The target is 3-dehydroquinate dehydratase from Stenotrophomonas.

Target sequence: MSLLLIRHSRETVLPDTFQLPAEIAGHRLDCCHCSSLQALAACLREAGSRRPQWVLIENASTDEAQWATHGATVCNALDLLPVPYIEIARHDADTLEAHLHPSHAATALVVCSSGDDDARRLSLAITARLLQRGQEN

Starting nanobody, numbered sequentially rather than by an antibody scheme: QLQLVESGGGLVQAGGSLRLSCTASGSTFVMGWFRQGPGKEREFVAYIWTDDGGTYYADSVKGRFTISRDNAKNTLYLQMNSLKSEDTAVYYCAALDSGVRLRMVWGKGTRVTVSS

In silico complex, binder last:
């Protein structure tokens, strides 16, 4: 069983395992990176076919023009995603929710600025607890 | 909508203690403290799970700060001991609303100044 972290940022290369555990609540943590909203939509569609238990979407700052051009495509990909997801961001303005209104809303939005990736760490902890609740029921 | 109101900030001497409070207007899944120092980005301090009271602390505050919660008052606390000048910051209460959707909500912050 797996969890998928999608890291969306302008940087083209990030260490996949930097500050990340290999497993969360007994589930393998997989990570991928995309550098555009168009690539984010593709990652979301591929996630649907992998069938992870949860998707975590970490968004960095995105140019306003990209929302106008590719926002609808991302929104459609979110609506087709058959699993729950959490948004992770450093600022409210970086979230998908700030720009889009998908029918399939995020289960949680974790927003905090930090030099230590604390939003991601908190989001992983939240996901682990949600998985444990589902397993106990 | 969930509202968070912080209090207890102030001026304190290095080595001193201060207790921050945060009152929530509704149900929460997790509550925590973050802080933003002068010229720095906001950083994590501590969180506490509403259901079982489990806690987690940033390394920089372990052993000096204690997070706790009073369920009856729906109030989060941060006891800060052995304060250092680097603890000077605006301290923000944060929580995930435990409604249909878990949304992170922020308070307006309370200032703590640690003087030498």
């Amino acid at each position: 069983m797996s969890l998928l972290l999608i890291r969306h940022s302008r940087e083209t290369v990030l260490p996949d395992t930097f500050q990340l555990p290999a497993e969360i609540a007994g589930h393998r943590l997989d990570c991928c990176h995309c550098s555009s909203l168009q690539a984010l939509a593709a990652c979301l569609r591929e996630a649907g076919s992998r069938r992870p238990q949860w998707v975590l979407i970490e968004n960095a700052s995105t140019d306003e023009a990209q929302w106008a051009t590719h926002g609808a495509t991302v929104c459609n990909a979110l609506d087709l995603l058959p699993v729950p997801y959490i948004e992770i961001a450093r600022h409210d303005a970086d979230t998908l929710e700030a720009h889009l209104h998908p029918s399939h809303a995020a289960t949680a939005l974790v927003v905090c600025s930090s030099g230590d990736d604390d939003a991601r760490r908190l989001s992983l902890a939240i996901t682990a607890r949600l998985l444990q609740r589902g397993q106990e029921n | 909508q969930l509202q968070l109101v912080e209090s207890g900030g102030g001026l304190v001497q290095a080595g001193g203690s201060l207790r921050l409070s945060c009152t929530a207007s509704g149900s929460t899944f997790v509550m925590g403290w973050f802080r933003q120092g002068p010229g720095k980005e906001r950083e994590f301090v501590a969180y506490i799970w509403t259901d079982d009271g489990g806690t987690y602390y940033a390394d920089s505050v372990k052993g000096r700060f204690t997070i706790s919660r009073d369920n009856a008052k729906n109030t989060l606390y941060l006891q800060m001991n052995s304060l250092k000048s680097e603890d000077t910051a605006v301290y923000y209460c944060a929580a995930l609303d435990s409604g249909v959707r878990l949304r992170m909500v922020w308070g307006k912050g309370t200032r703590v100044t640690v003087s030498s």

All structures and binding outcomes here are computed predictions, not measurements.

The binder's Phe29 and Asp51 both contact target Arg129 and Arg133, and its Arg103 pairs with target Glu97. Can Phe29 to Leu, Asp51 to Asn and Arg103 to Tyr be regarded as beneficial for engagement?

Prediction: No, they are highly detrimental in the model. No reliable pose emerges, perhaps because two salt-bridging charges disappear together.

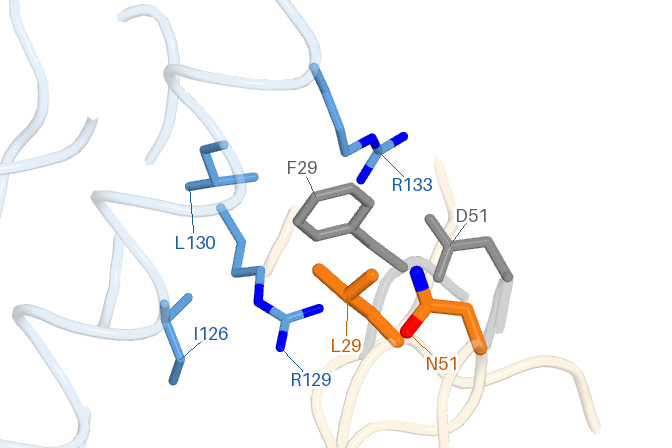
Phe29 to Leu and Asp51 to Asn near target Arg129 and Arg133, with old side chains gray, new ones orange and target residues blue. Each close-up shows one of several predicted models, with close polar atoms joined by dashes; the discussion ignores those that don't recur across predictions.

Binder Tyr47 and Trp49 lie against the target helix spanning Leu122 to Arg129, while binder Leu102 touches target Ala108 and Leu130. Do Tyr47 to Phe, Trp49 to Glu and Leu102 to Gln confer improved recognition?

Prediction: No, predicted recognition worsens sharply. The binder cannot be placed with confidence, and polar side chains probably suit these largely hydrophobic patches poorly.

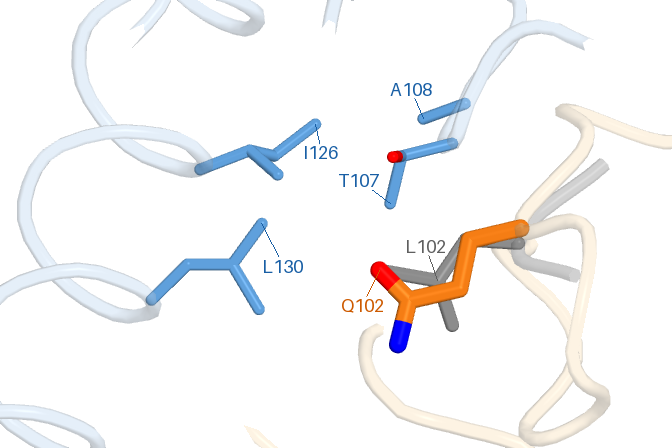
Leu102 to Gln, overlaid on the earlier pose, near target Ala108 and Leu130.

Binder Trp49 covers target Ala125, Ile126 and Arg129, and binder Arg101 pairs with target Glu97. What's the verdict on Trp49 to Met with Arg101 to Asn?

Prediction: Unfavourable, with much weaker binding expected. No dependable complex forms; losing the broad ring, the salt bridge or both could be responsible.

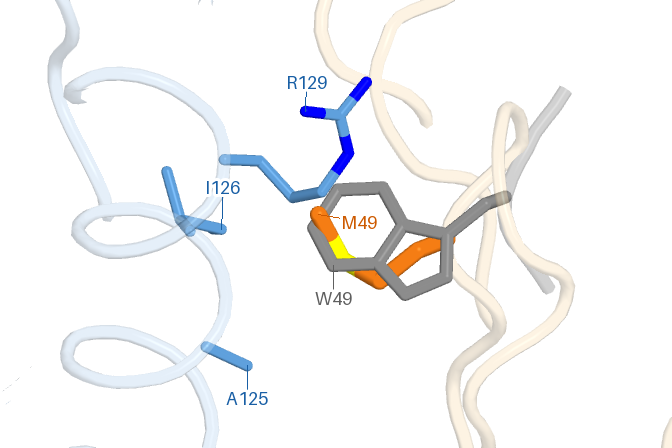
Trp49 to Met beside target Ala125, Ile126 and Arg129.

Binder Tyr47 touches target Leu122, with the binder's Trp49 on the same helix and its Leu102 backbone bonded to target Thr107 and Leu109. In what direction, if any, would Tyr47 to Val, Trp49 to Ile and Leu102 to Phe move binding?

Prediction: Downward, as modelled. The pose shifts, and Phe102 touches target Ala108 without those backbone bonds. Val47 meets only target Ala125 and Ile49 only Arg129, suggesting that smaller side chains seat the helix differently.

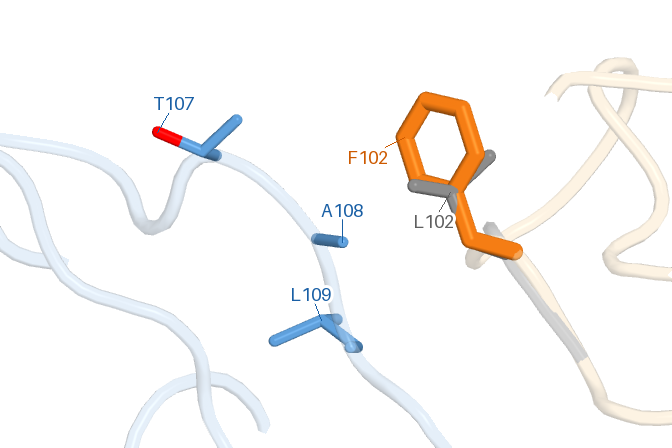
Leu102 to Phe near target Thr107, Ala108 and Leu109, with the old binder overlaid on the new pose.

Binder Trp49 and Leu96 both rest on target Ile126. How would Trp49 to Arg and Leu96 to Ile change engagement?

Prediction: They greatly weaken computed engagement, leaving no trustworthy pose. A positive charge beside target Arg129 is a plausible cause, though neither substitution is tested alone.

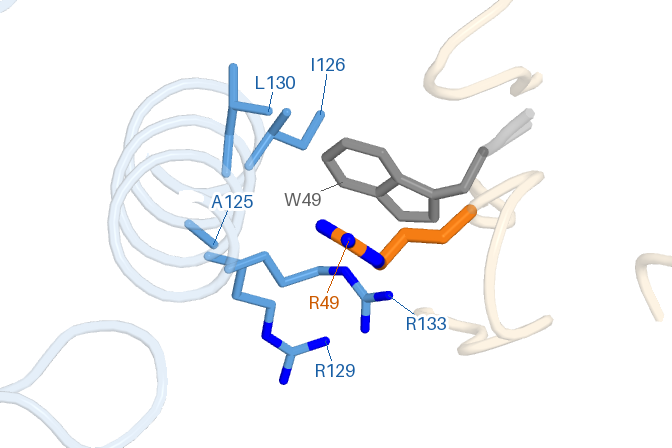
Trp49 to Arg near target Ile126, Arg129 and Arg133.

Binder Tyr47 leans on target Leu122. Is the Tyr47 to Met variant a stronger binder than the current lead, still the starting design?

Prediction: No, it is predicted to be weaker. Met47 keeps target Leu122 and adds Ile126, so the contacts do not explain the decline.

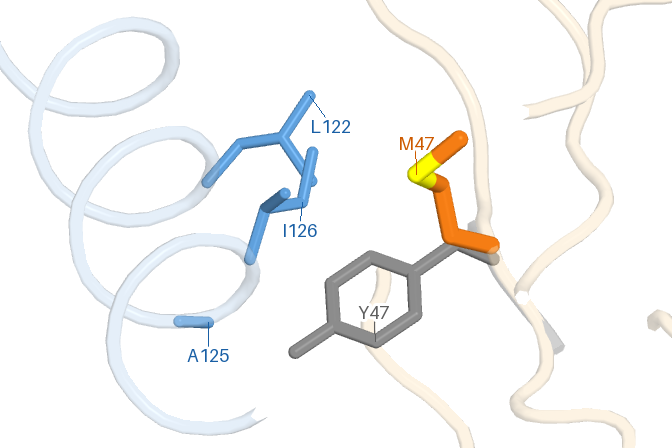
Tyr47 to Met beside target Leu122, Ala125 and Ile126.

Binder Gly54 and Ser98 make no lasting contact with the target. Can Gly54 to Glu and Ser98 to Asp be regarded as beneficial?

Prediction: Yes, the pair is beneficial in the model and becomes the current lead. Glu54 forms a salt bridge with target Arg129, and Asp98 with target Arg133. Both acids plausibly help by complementing this positive stretch of helix.

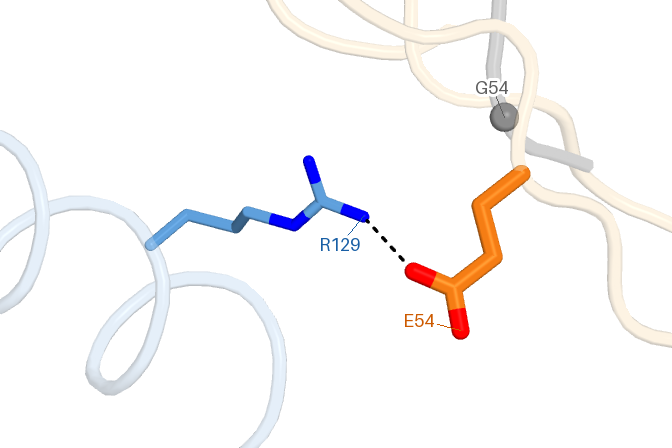
Gly54 to Glu beside target Arg129.

Binder Leu102 nestles against target Ala108 and Leu130, its backbone bonded to target Thr107 and Leu109. Does Leu102 to Val confer improved recognition?

Prediction: No, modelled recognition worsens. Val102 only grazes the site, and binder Met104 loses its backbone bond to target Leu109. Valine may be too short to anchor this segment.

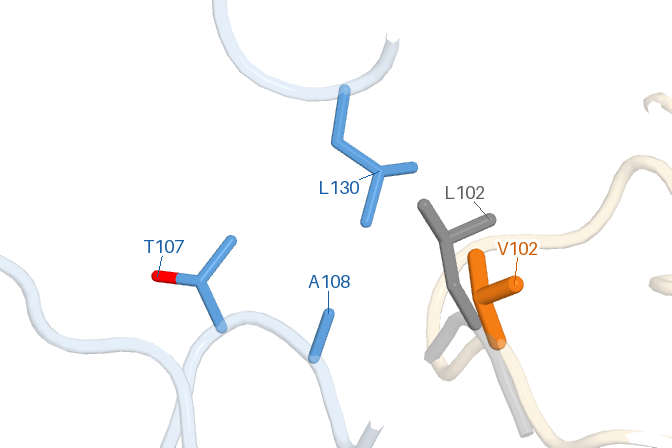
Leu102 to Val near target Thr107, Ala108 and Leu130.

Binder Tyr47 still contacts target Leu122. What's the verdict on Tyr47 to Phe?

Prediction: Unfavourable, with weaker predicted binding. Phe47 keeps that contact, but binder Met104 and Trp106 lose hydrogen bonds to the target strand. Like methionine, phenylalanine lacks the hydroxyl, although no contact shows why that would matter.

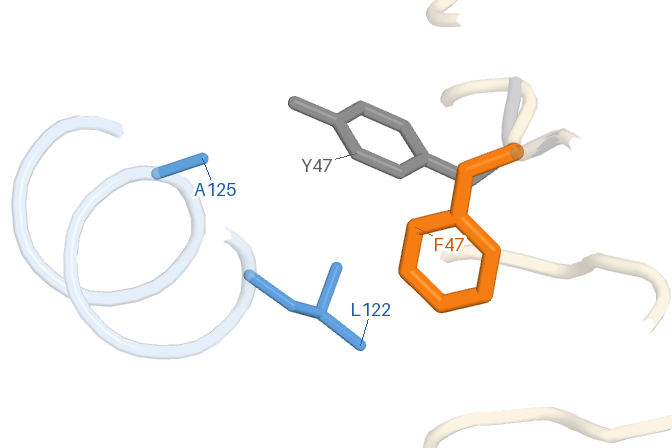
Tyr47 to Phe beside target Leu122 and Ala125.

Binder Asp98 forms a salt bridge with target Arg133. In what direction, if any, would Asp98 to Tyr move binding?

Prediction: Downward, by computation. Tyr98 touches and hydrogen-bonds to that arginine, probably a poor exchange for charge pairing. Binder Met104 and Trp106 again lose their strand hydrogen bonds.

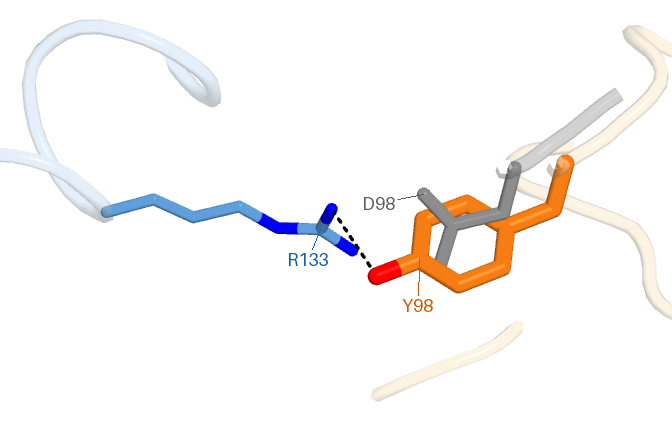
Asp98 to Tyr beside target Arg133.

Binder Leu102 sits against target Ala108 and Leu130. How would Leu102 to Arg change engagement?

Prediction: It strengthens predicted engagement and is carried forward. Arg102 keeps both contacts and the backbone bond to target Leu109, though not to Thr107, while binder Val30 gains target Ile126. Its long hydrocarbon stem may stand in for leucine, despite the like charge of target Arg133 nearby.

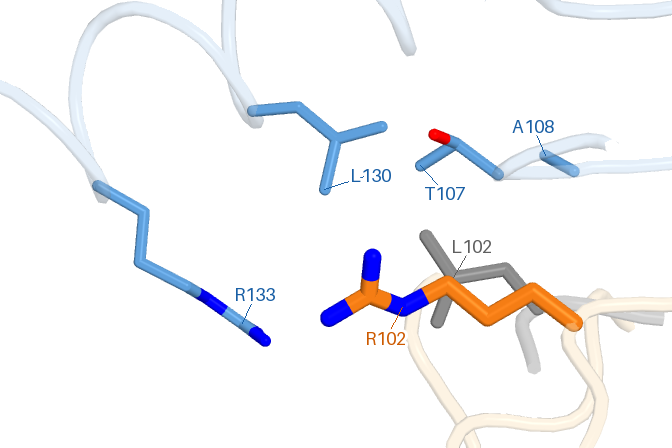
Leu102 to Arg near target Ala108, Leu130 and Arg133.

Binder Trp49 covers the target helix around Ile126, while binder Arg103 pairs with target Asp92 and Glu97 and touches Leu109. Is the variant with Trp49 to Tyr and Arg103 to Phe stronger than the current lead?

Prediction: No, it is expected to be far weaker, and its placement is uncertain. The smaller ring at 49, the lost charge at 103 or both may be to blame.

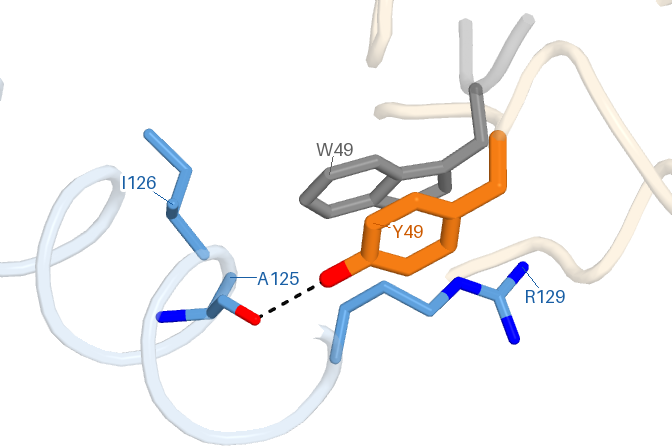
Trp49 to Tyr beside target Ala125, Ile126 and Arg129.

Binder Asp51 pairs with target Arg129, and binder Arg103 with target Asp92 and Glu97; the binder's own Asp97 has no stable target partner. Can Asp51 to Glu, Asp97 to Glu and Arg103 to Leu be regarded as beneficial?

Prediction: No, they are essentially inconsequential in the model, and the current lead stays. Neither new glutamate holds a contact, Leu103 retains target Leu109, and binder Arg102 gains a backbone bond to target Thr107. The lost salt bridges seem dispensable or compensated here.

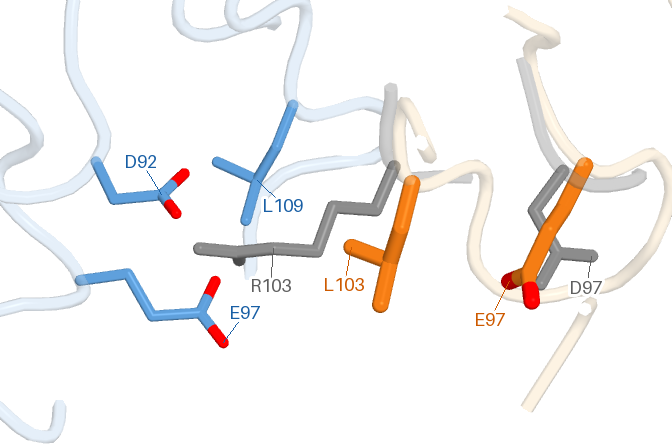
Arg103 to Leu and Asp97 to Glu in the binder, with target Asp92, Glu97 and Leu109.

Binder Glu54 pairs with target Arg129, and binder Arg102 lies on target Ala108 and Leu130. Do Glu54 to Arg and Arg102 to Asn confer improved recognition?

Prediction: No, computed recognition worsens greatly. Arg54 brings a like charge near target Arg129, while Asn102 keeps only the backbone bond to target Leu109. Repulsion and lost packing may both contribute.

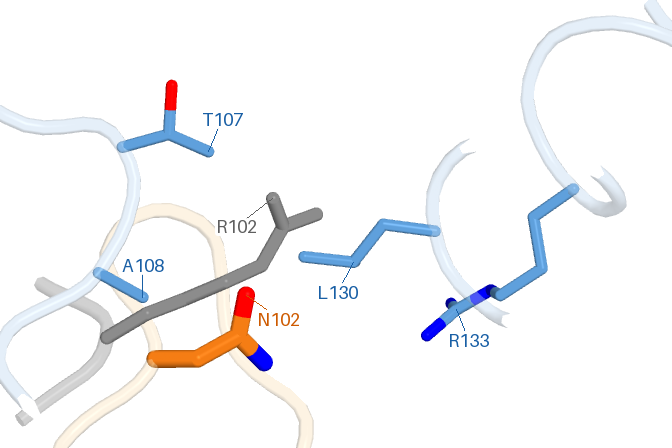
Arg102 to Asn near target Ala108, Leu130 and Arg133.

Binder Asp51 forms a salt bridge with target Arg129, and binder Arg102 reaches target Leu130. What's the verdict on Asp51 to Leu with Arg102 to Asn?

Prediction: Unfavourable, with far weaker modelled binding and no credible pose. Asn102, shared with the previous variant, is a suspect, but its effect is not isolated.

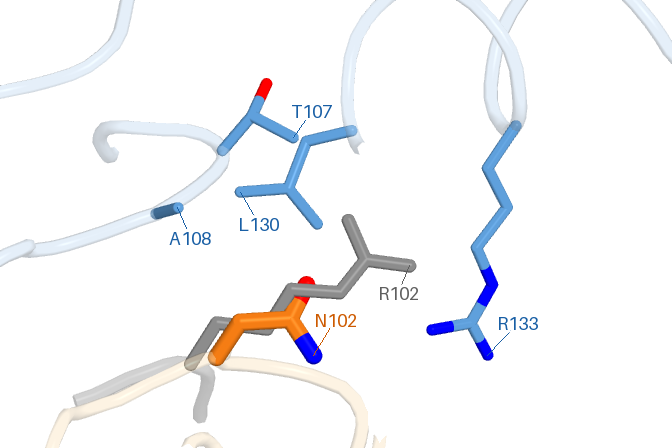
Arg102 to Asn with target Thr107, Ala108, Leu130 and Arg133.

Binder Arg102 contacts target Ala108, Leu109 and Leu130. In what direction, if any, would Arg102 to Ser alone move binding?

Prediction: Steeply downward, as computed. Ser102 scarcely brushes target Leu109, and binder Arg103 and Met104 lose contacts with that strand. As with valine, a short side chain seems to loosen its neighbours too.

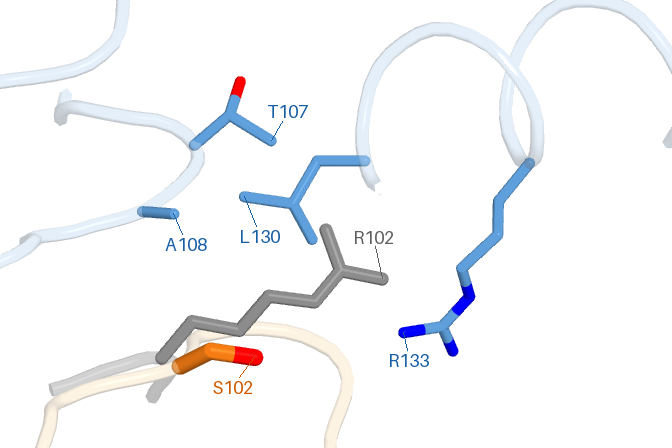
Arg102 to Ser near target Ala108, Leu130 and Arg133.

Binder Asp51 pairs with target Arg129, binder Val100 has no persistent contact, and binder Arg102 rests on target Ala108 and Leu130 near Arg133. How would Asp51 to Glu, Val100 to Pro and Arg102 to Tyr change engagement?

Prediction: They strengthen modelled engagement, and all are kept. Tyr102 retains the packing, makes backbone bonds to target Thr107 and Leu109, and hydrogen-bonds to target Arg133. Glu51 and Pro100 hardly touch the target. Replacing a like charge with a hydrogen bond may explain the gain, but the three effects cannot be separated.

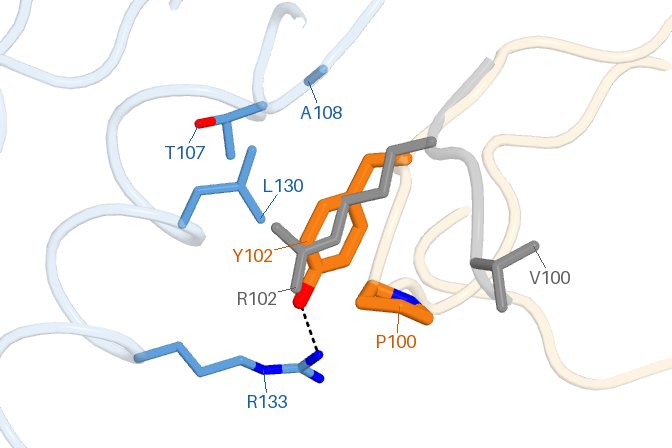
Arg102 to Tyr and Val100 to Pro near target Thr107, Ala108, Leu130 and Arg133.

The best design overall carries Asp51 to Glu, Gly54 to Glu, Ser98 to Asp, Val100 to Pro and Leu102 to Tyr. It is predicted to bind far better than the start, with a confidently modelled interface.

Final sequence: QLQLVESGGGLVQAGGSLRLSCTASGSTFVMGWFRQGPGKEREFVAYIWTEDGETYYADSVKGRFTISRDNAKNTLYLQMNSLKSEDTAVYYCAALDDGPRYRMVWGKGTRVTVSS

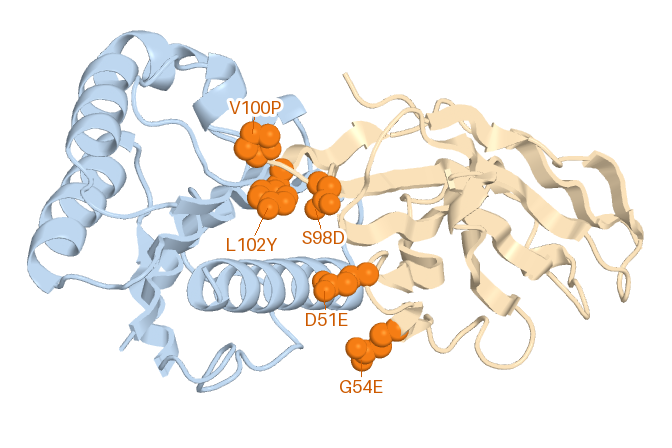
The final complex, with the target pale blue, the binder pale orange and side chains that differ from the start as orange spheres.

The predictions favour a binder that grips both a strand and a helix of this target. Binder positions 102, 104 and 106 hydrogen-bond to the target backbone from Thr107 to Val111. Position 102 does best with a side chain that reaches target Ala108 and Leu130, as leucine, arginine and tyrosine do.

Along the helix, the predictions favour Tyr47 against target Leu122 and Trp49 over target Ala125, Ile126 and Arg129. Every variant replacing Trp49 fares worse, though none changes it alone. They also favour acids at binder positions 54 and 98, facing target Arg129 and Arg133, whereas the salt bridges from binder positions 51 and 103 appear more negotiable. They argue against short side chains at 102, methionine or phenylalanine at 47, giving up the acid at 98 and, less certainly, arginine at 49 or 54.